Engineer: The target is an autoinducer binding domain-containing protein from Ruegeria, and the binder is a nanobody facing a site made mostly of helices and strands.

Target sequence: MNALSLFTLDLLEQLSLRHDDQERWEFTLDRLAEIGFNALNMLCFTPDTGTIHWVRSSMSKGWLNRYDSEGYAEADPMLAQVQNGKESLYVQAASLNPADGHSDKALGLNYDLEKAGYIHLYSLVVHCPNNEAKLVVLSSN

Starting nanobody: EVQLVESGGGVVQPGGSLRLSCVASRIGLFIPRMAWYRQTPGNQRDWLATIGLFGGTKYADSVKGRFTVSRDNAKNTVYLQMNSLRPEDTALYYCRDETHGYWGQGTLVTVSS

Analyst: Every structure and outcome here is computed rather than measured. Numbering runs sequentially along each chain, without an antibody scheme. In the binder's CDR1, F30 rests on target I52 and R33 pairs with target E74. In CDR2, the backbone of residues 53 to 56 hydrogen-bonds to target D68.

Engineer: Binder G52 in CDR2 only grazes target D68. After G52N, does the binder attach better?

Analyst: No, it is predicted to attach far less well. No reliable pose emerges, though there may be no room for a side chain beside D68.

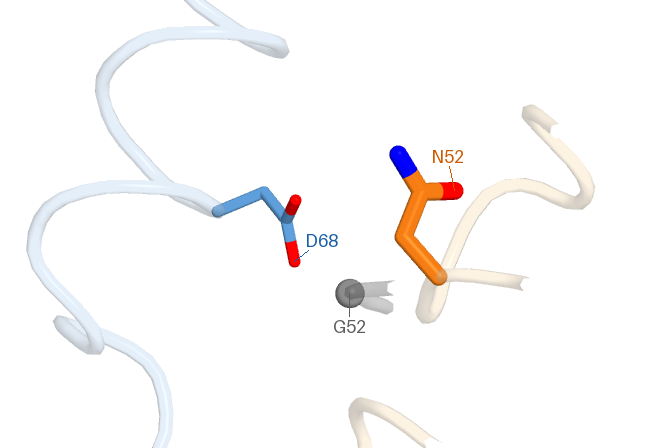
G52N near target D68, with the old residue gray, the new one orange and target residues blue. These views use one predicted model apiece and draw its polar contacts as dashes; the text follows the consensus of the predictions, so the two can differ.

Engineer: Binder G56 bonds to target D68 through its backbone. Which direction does binding move with G56A?

Analyst: Predicted binding stays about flat, so the change is not kept. A56 retains the bond and leans on D68, while binder T99 gains contact with target E74 and binder L53 loses target L79. These shifts may cancel.

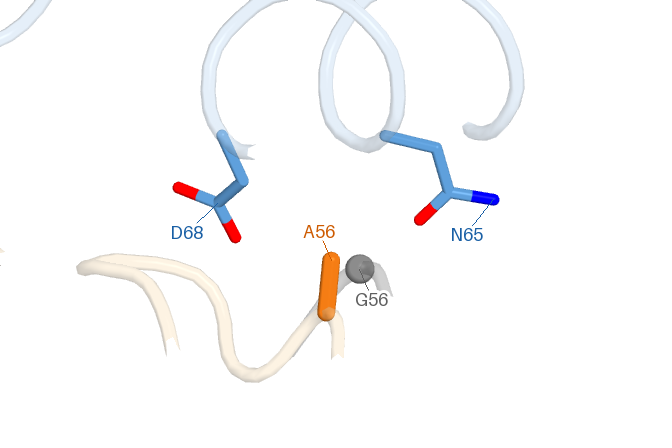
G56A with target N65 and D68.

Engineer: At that same glycine, is G56V expected to enhance or reduce affinity?

Analyst: It is expected to reduce it. V56 keeps the backbone bond and packs against target N65 and D68, and other contacts appear elsewhere. These gains don't explain the loss; perhaps a branched, nonpolar side chain suits this polar spot poorly.

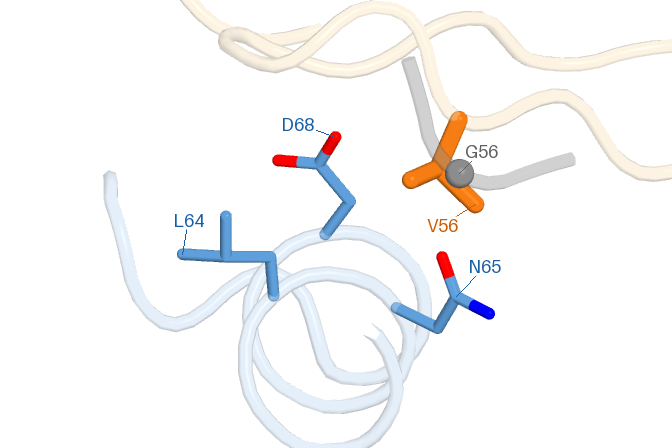
G56V with target L64, N65 and D68.

Engineer: Binder R33 touches target G71 and forms a salt bridge with E74, near the like-charged K105, while binder G52 grazes target D68. Evaluate R33S with G52Y: better, worse or equivalent?

Analyst: A far worse binder in the prediction, with no dependable pose. Losing the salt bridge or crowding CDR2 with a ring could each be responsible.

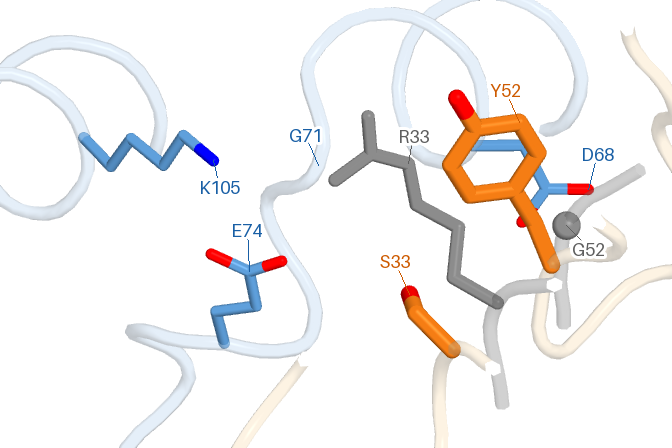
R33S and G52Y with target D68, G71, E74 and K105.

Engineer: Binder G55 and G56 both offer backbone bonds to target D68. What is the net effect of G55K with G56S?

Analyst: A net gain in predicted binding, making this the current lead. Both backbone bonds remain, and S56 adds hydrogen bonds to target N65 and D68. Binder F30 gains target L79 and V82, and binder N73 meets target H53, though binder L53 loses L79. A small hydroxyl plausibly suits the polar site, but neither change is isolated.

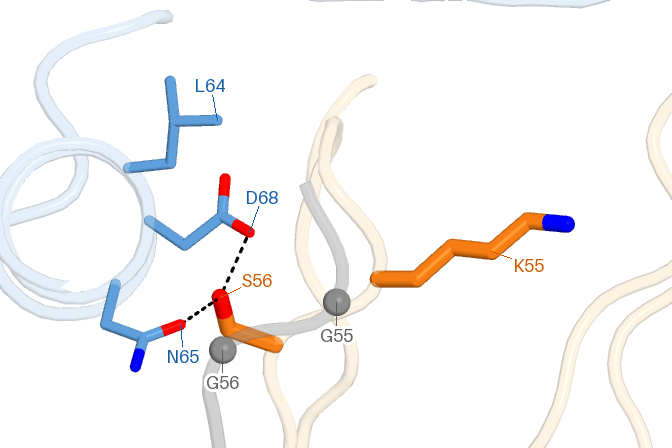
G55K and G56S with target L64, N65 and D68.

Engineer: Binder R33 still meets target G71 and E74. Can R33K be regarded as beneficial?

Analyst: No, it is predicted to be strongly detrimental. K33 merely brushes target D68 and S69, the salt bridge is gone, and binder F30 loses target L43, F45 and G50. Positive charge alone seems insufficient; arginine's reach and broad hydrogen-bonding tip probably matter.

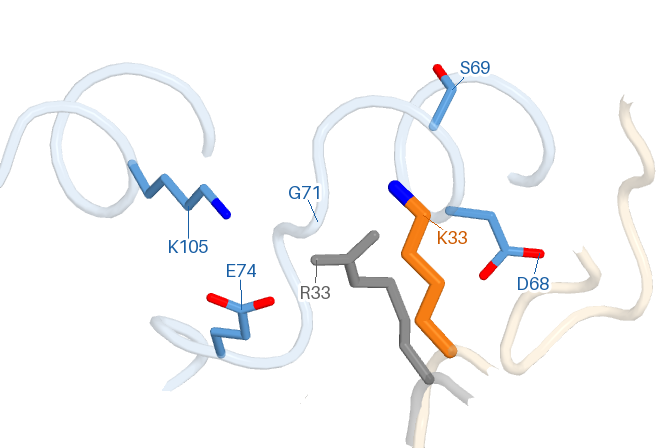
R33K with target D68, S69, G71, E74 and K105.

Engineer: Binder H100 in CDR3 has no consistent contact with the target. Does the binder attach better after H100N?

Analyst: Yes, it is predicted to attach better, and H100N joins G55K and G56S in the current lead. N100 makes no lasting contact either, so the contacts leave this gain unexplained.

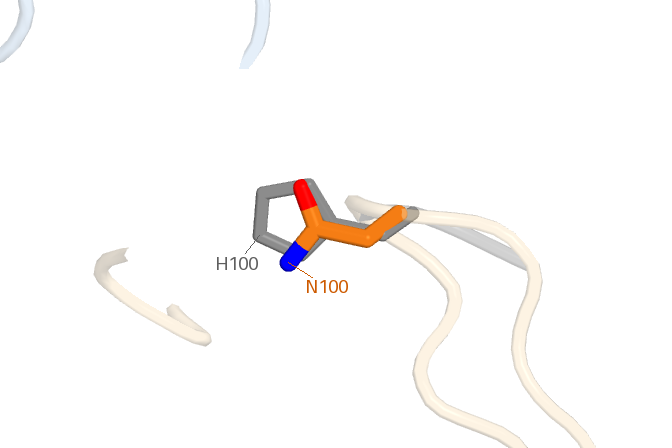
H100N, with no target residue close enough to be drawn.

Engineer: Binder K55 bonds to target D68 through its backbone, and binder S56 bonds to both N65 and D68. Which way does binding move with K55N and S56N?

Analyst: Downward, as modelled. N55 loses its backbone bond, while N56 bonds to D68 and the backbone of target L64. Binder L53 gains packing, but F30 loses target L43, F45 and G50. The altered loop may seat the binder differently.

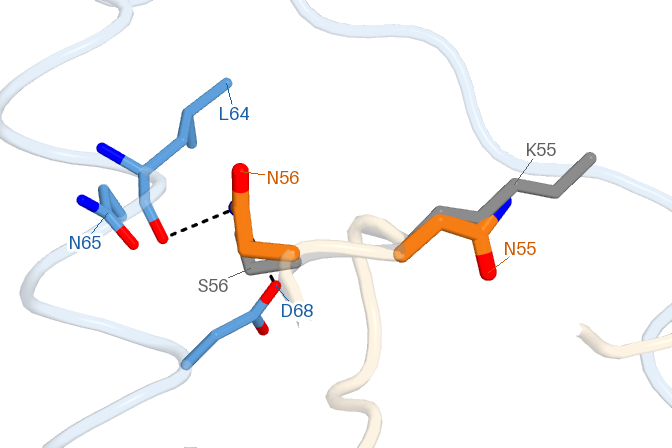
K55N and S56N with target L64, N65 and D68.

Engineer: Binder P32 in CDR1 rests on target A73, and binder L53 makes a backbone bond to target D68. Should P32A with L53P enhance or reduce affinity?

Analyst: The pair is expected to reduce it sharply, and no trustworthy pose emerges. Proline lacks a backbone NH and restricts the loop, so it could disrupt the grip on D68, although P32A may contribute.

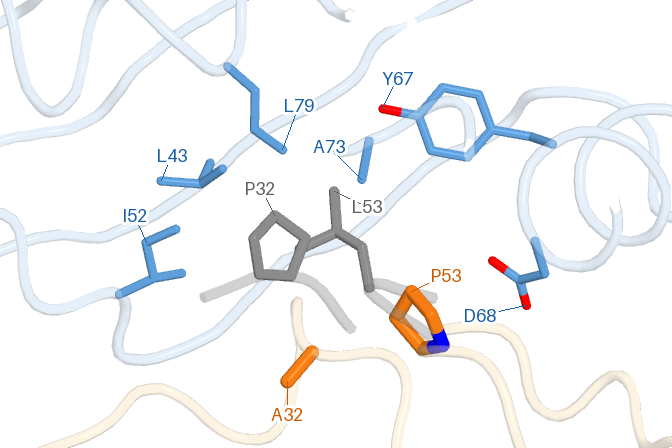
P32A and L53P with target L43, I52, Y67, D68, A73 and L79.

Engineer: Binder F30 lies against target L43, F45, G50, I52, L79 and V82. Binder F54 covers target V55, S57, L64, Y67 and D68. Is F30L with F54G better, worse or equivalent?

Analyst: Far worse, by prediction, with no convincing placement on the target. Removing both rings probably strips much of the packing from two largely nonpolar patches, but their shares cannot be separated.

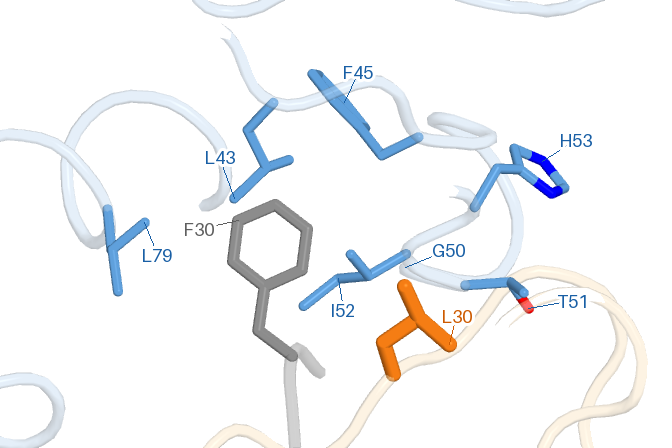
F30L, with the variant laid onto the earlier design's pose, among target L43, F45, G50, T51, I52, H53 and L79.

Engineer: Binder L29 in CDR1 skims target T49, G50 and Q83, and binder K55 has its backbone bond to target D68. What is the net effect of L29S with K55G?

Analyst: A large net loss in computed binding. S29 skims only Q83 and G55 keeps the bond, but binder F30 loses target L43, F45 and G50. Leucine might help position the neighboring ring, though this pair cannot establish that.

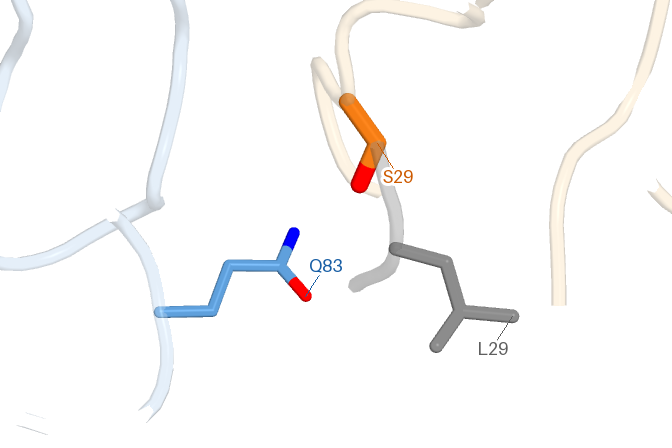
L29S near target Q83, with the old binder laid onto the new pose.

Engineer: With binder P32 on target A73 and binder K55 bonded to target D68, can P32Y with K55H be considered beneficial?

Analyst: No, it is modelled as highly detrimental. Y32 reaches target L79 as well as A73, but H55 loses the backbone bond, and binder F30 again loses target L43, F45 and G50. Those losses may outweigh the added packing, and either change could cause them.

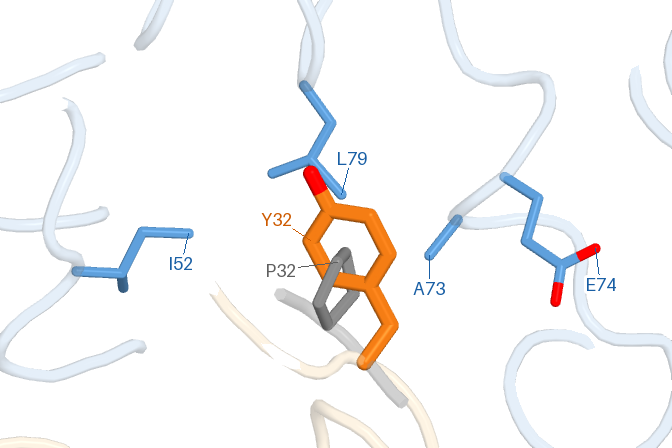
P32Y with target I52, A73, E74 and L79.

Engineer: Binder F30 spans the nonpolar patch around target F45, I52 and V82. Does the binder attach better with F30H alone?

Analyst: No, it is predicted to attach far less well. H30 retains only I52, and in CDR2, K55 loses its bond to target D68 and S56 its bond to target N65. A smaller, more polar ring seems a poor match for this patch, with effects reaching the next loop.

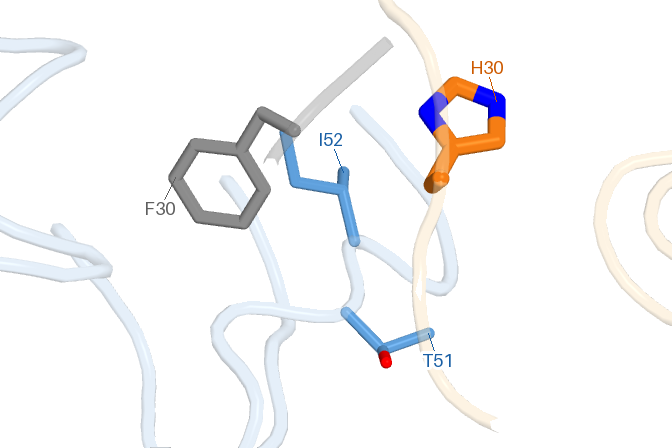
F30H near target T51 and I52, with the old binder laid onto the new pose.

Engineer: Binder P32 still touches target A73, and binder K55 still bonds to target D68. Which direction does binding move with P32F and K55G?

Analyst: Upward in the prediction, so this becomes the current lead. F32 packs against target I52, A73 and L79, and G55 keeps the backbone bond. Binder R26 bonds to the backbone of target G50, and binder R33 adds packing on target E74. Binder F30 gains a backbone bond to target Q83 while giving up L43 and L79. The new ring probably extends the nonpolar contact. The tyrosine variant also differs at position 55, so its hydroxyl alone cannot be blamed for the contrast.

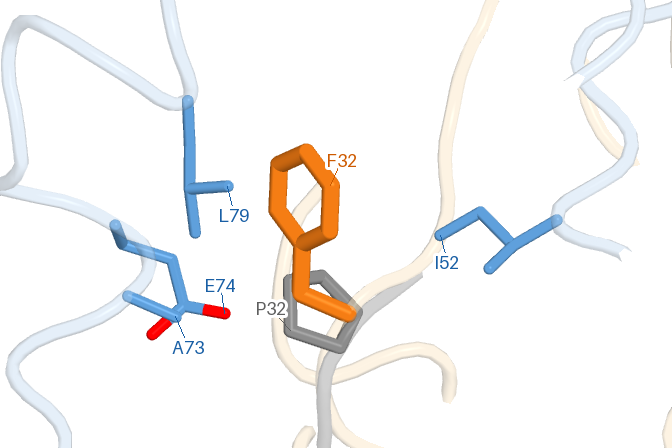
P32F with target I52, A73, E74 and L79.

Engineer: In CDR1, R26 now bonds to target G50, while R33 touches target G71 and pairs with E74. Is R26K with R33E expected to enhance or reduce affinity?

Analyst: It is expected to reduce it greatly. K26 has no stable contact, and E33 only brushes target D68 and G71. Binder T99 loses target E74, and binder F30 its bond to target Q83. Repulsion between E33 and E74 is a likely factor, though R26K may add to the loss.

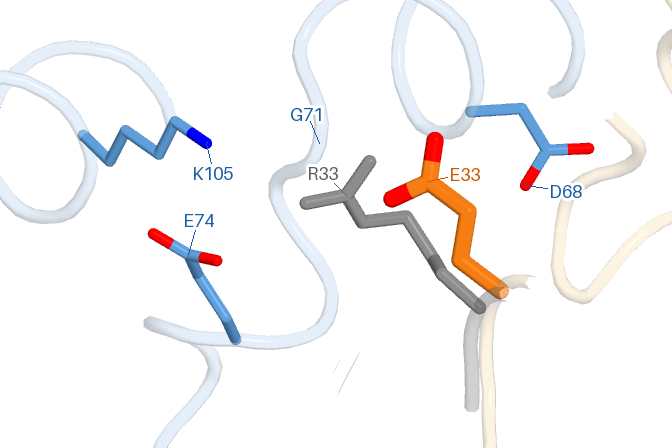
R33E with target D68, G71, E74 and K105.

Engineer: Which design is best overall?

Analyst: The one carrying P32F, G56S and H100N, with position 55 back at glycine. It is predicted to bind far better than the start, with a confidently modelled interface.

Final sequence: EVQLVESGGGVVQPGGSLRLSCVASRIGLFIFRMAWYRQTPGNQRDWLATIGLFGSTKYADSVKGRFTVSRDNAKNTVYLQMNSLRPEDTALYYCRDETNGYWGQGTLVTVSS

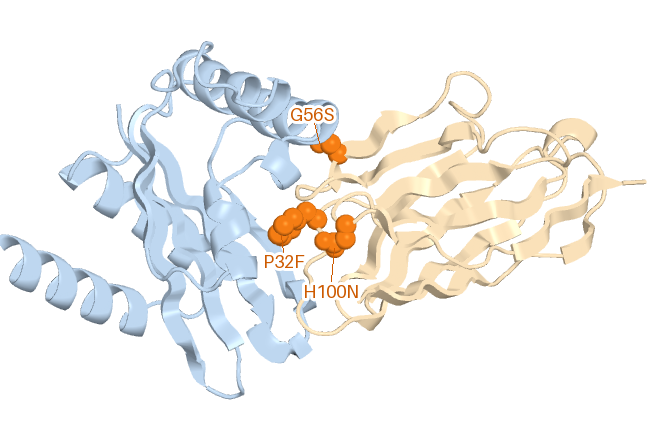
The whole final complex, with the target pale blue, the binder pale orange and side chains that differ from the start as orange spheres.

Engineer: What does this target want from a binder?

Analyst: The predictions favor nonpolar rings beside polar anchors. Binder F30 and F32 cover the patch around target I52, and binder F54 covers target V55, L64 and Y67, though only F30 is changed on its own. Arginine is favored at binder 33 to pair with target E74, which binder T99 also hydrogen-bonds. The backbone of binder 53 to 56 holds target D68, with glycine favored at 52, glycine or lysine accommodated at 55, and a small polar serine at 56. Asparagine is favored at binder 100 for reasons the contacts don't reveal.

In the binder, the predictions disfavor histidine at 30, lysine at 33, asparagine at 52 and valine at 56. Paired changes also caution against serine at 29, an acid at 33, proline at 53 and removing the ring at 54.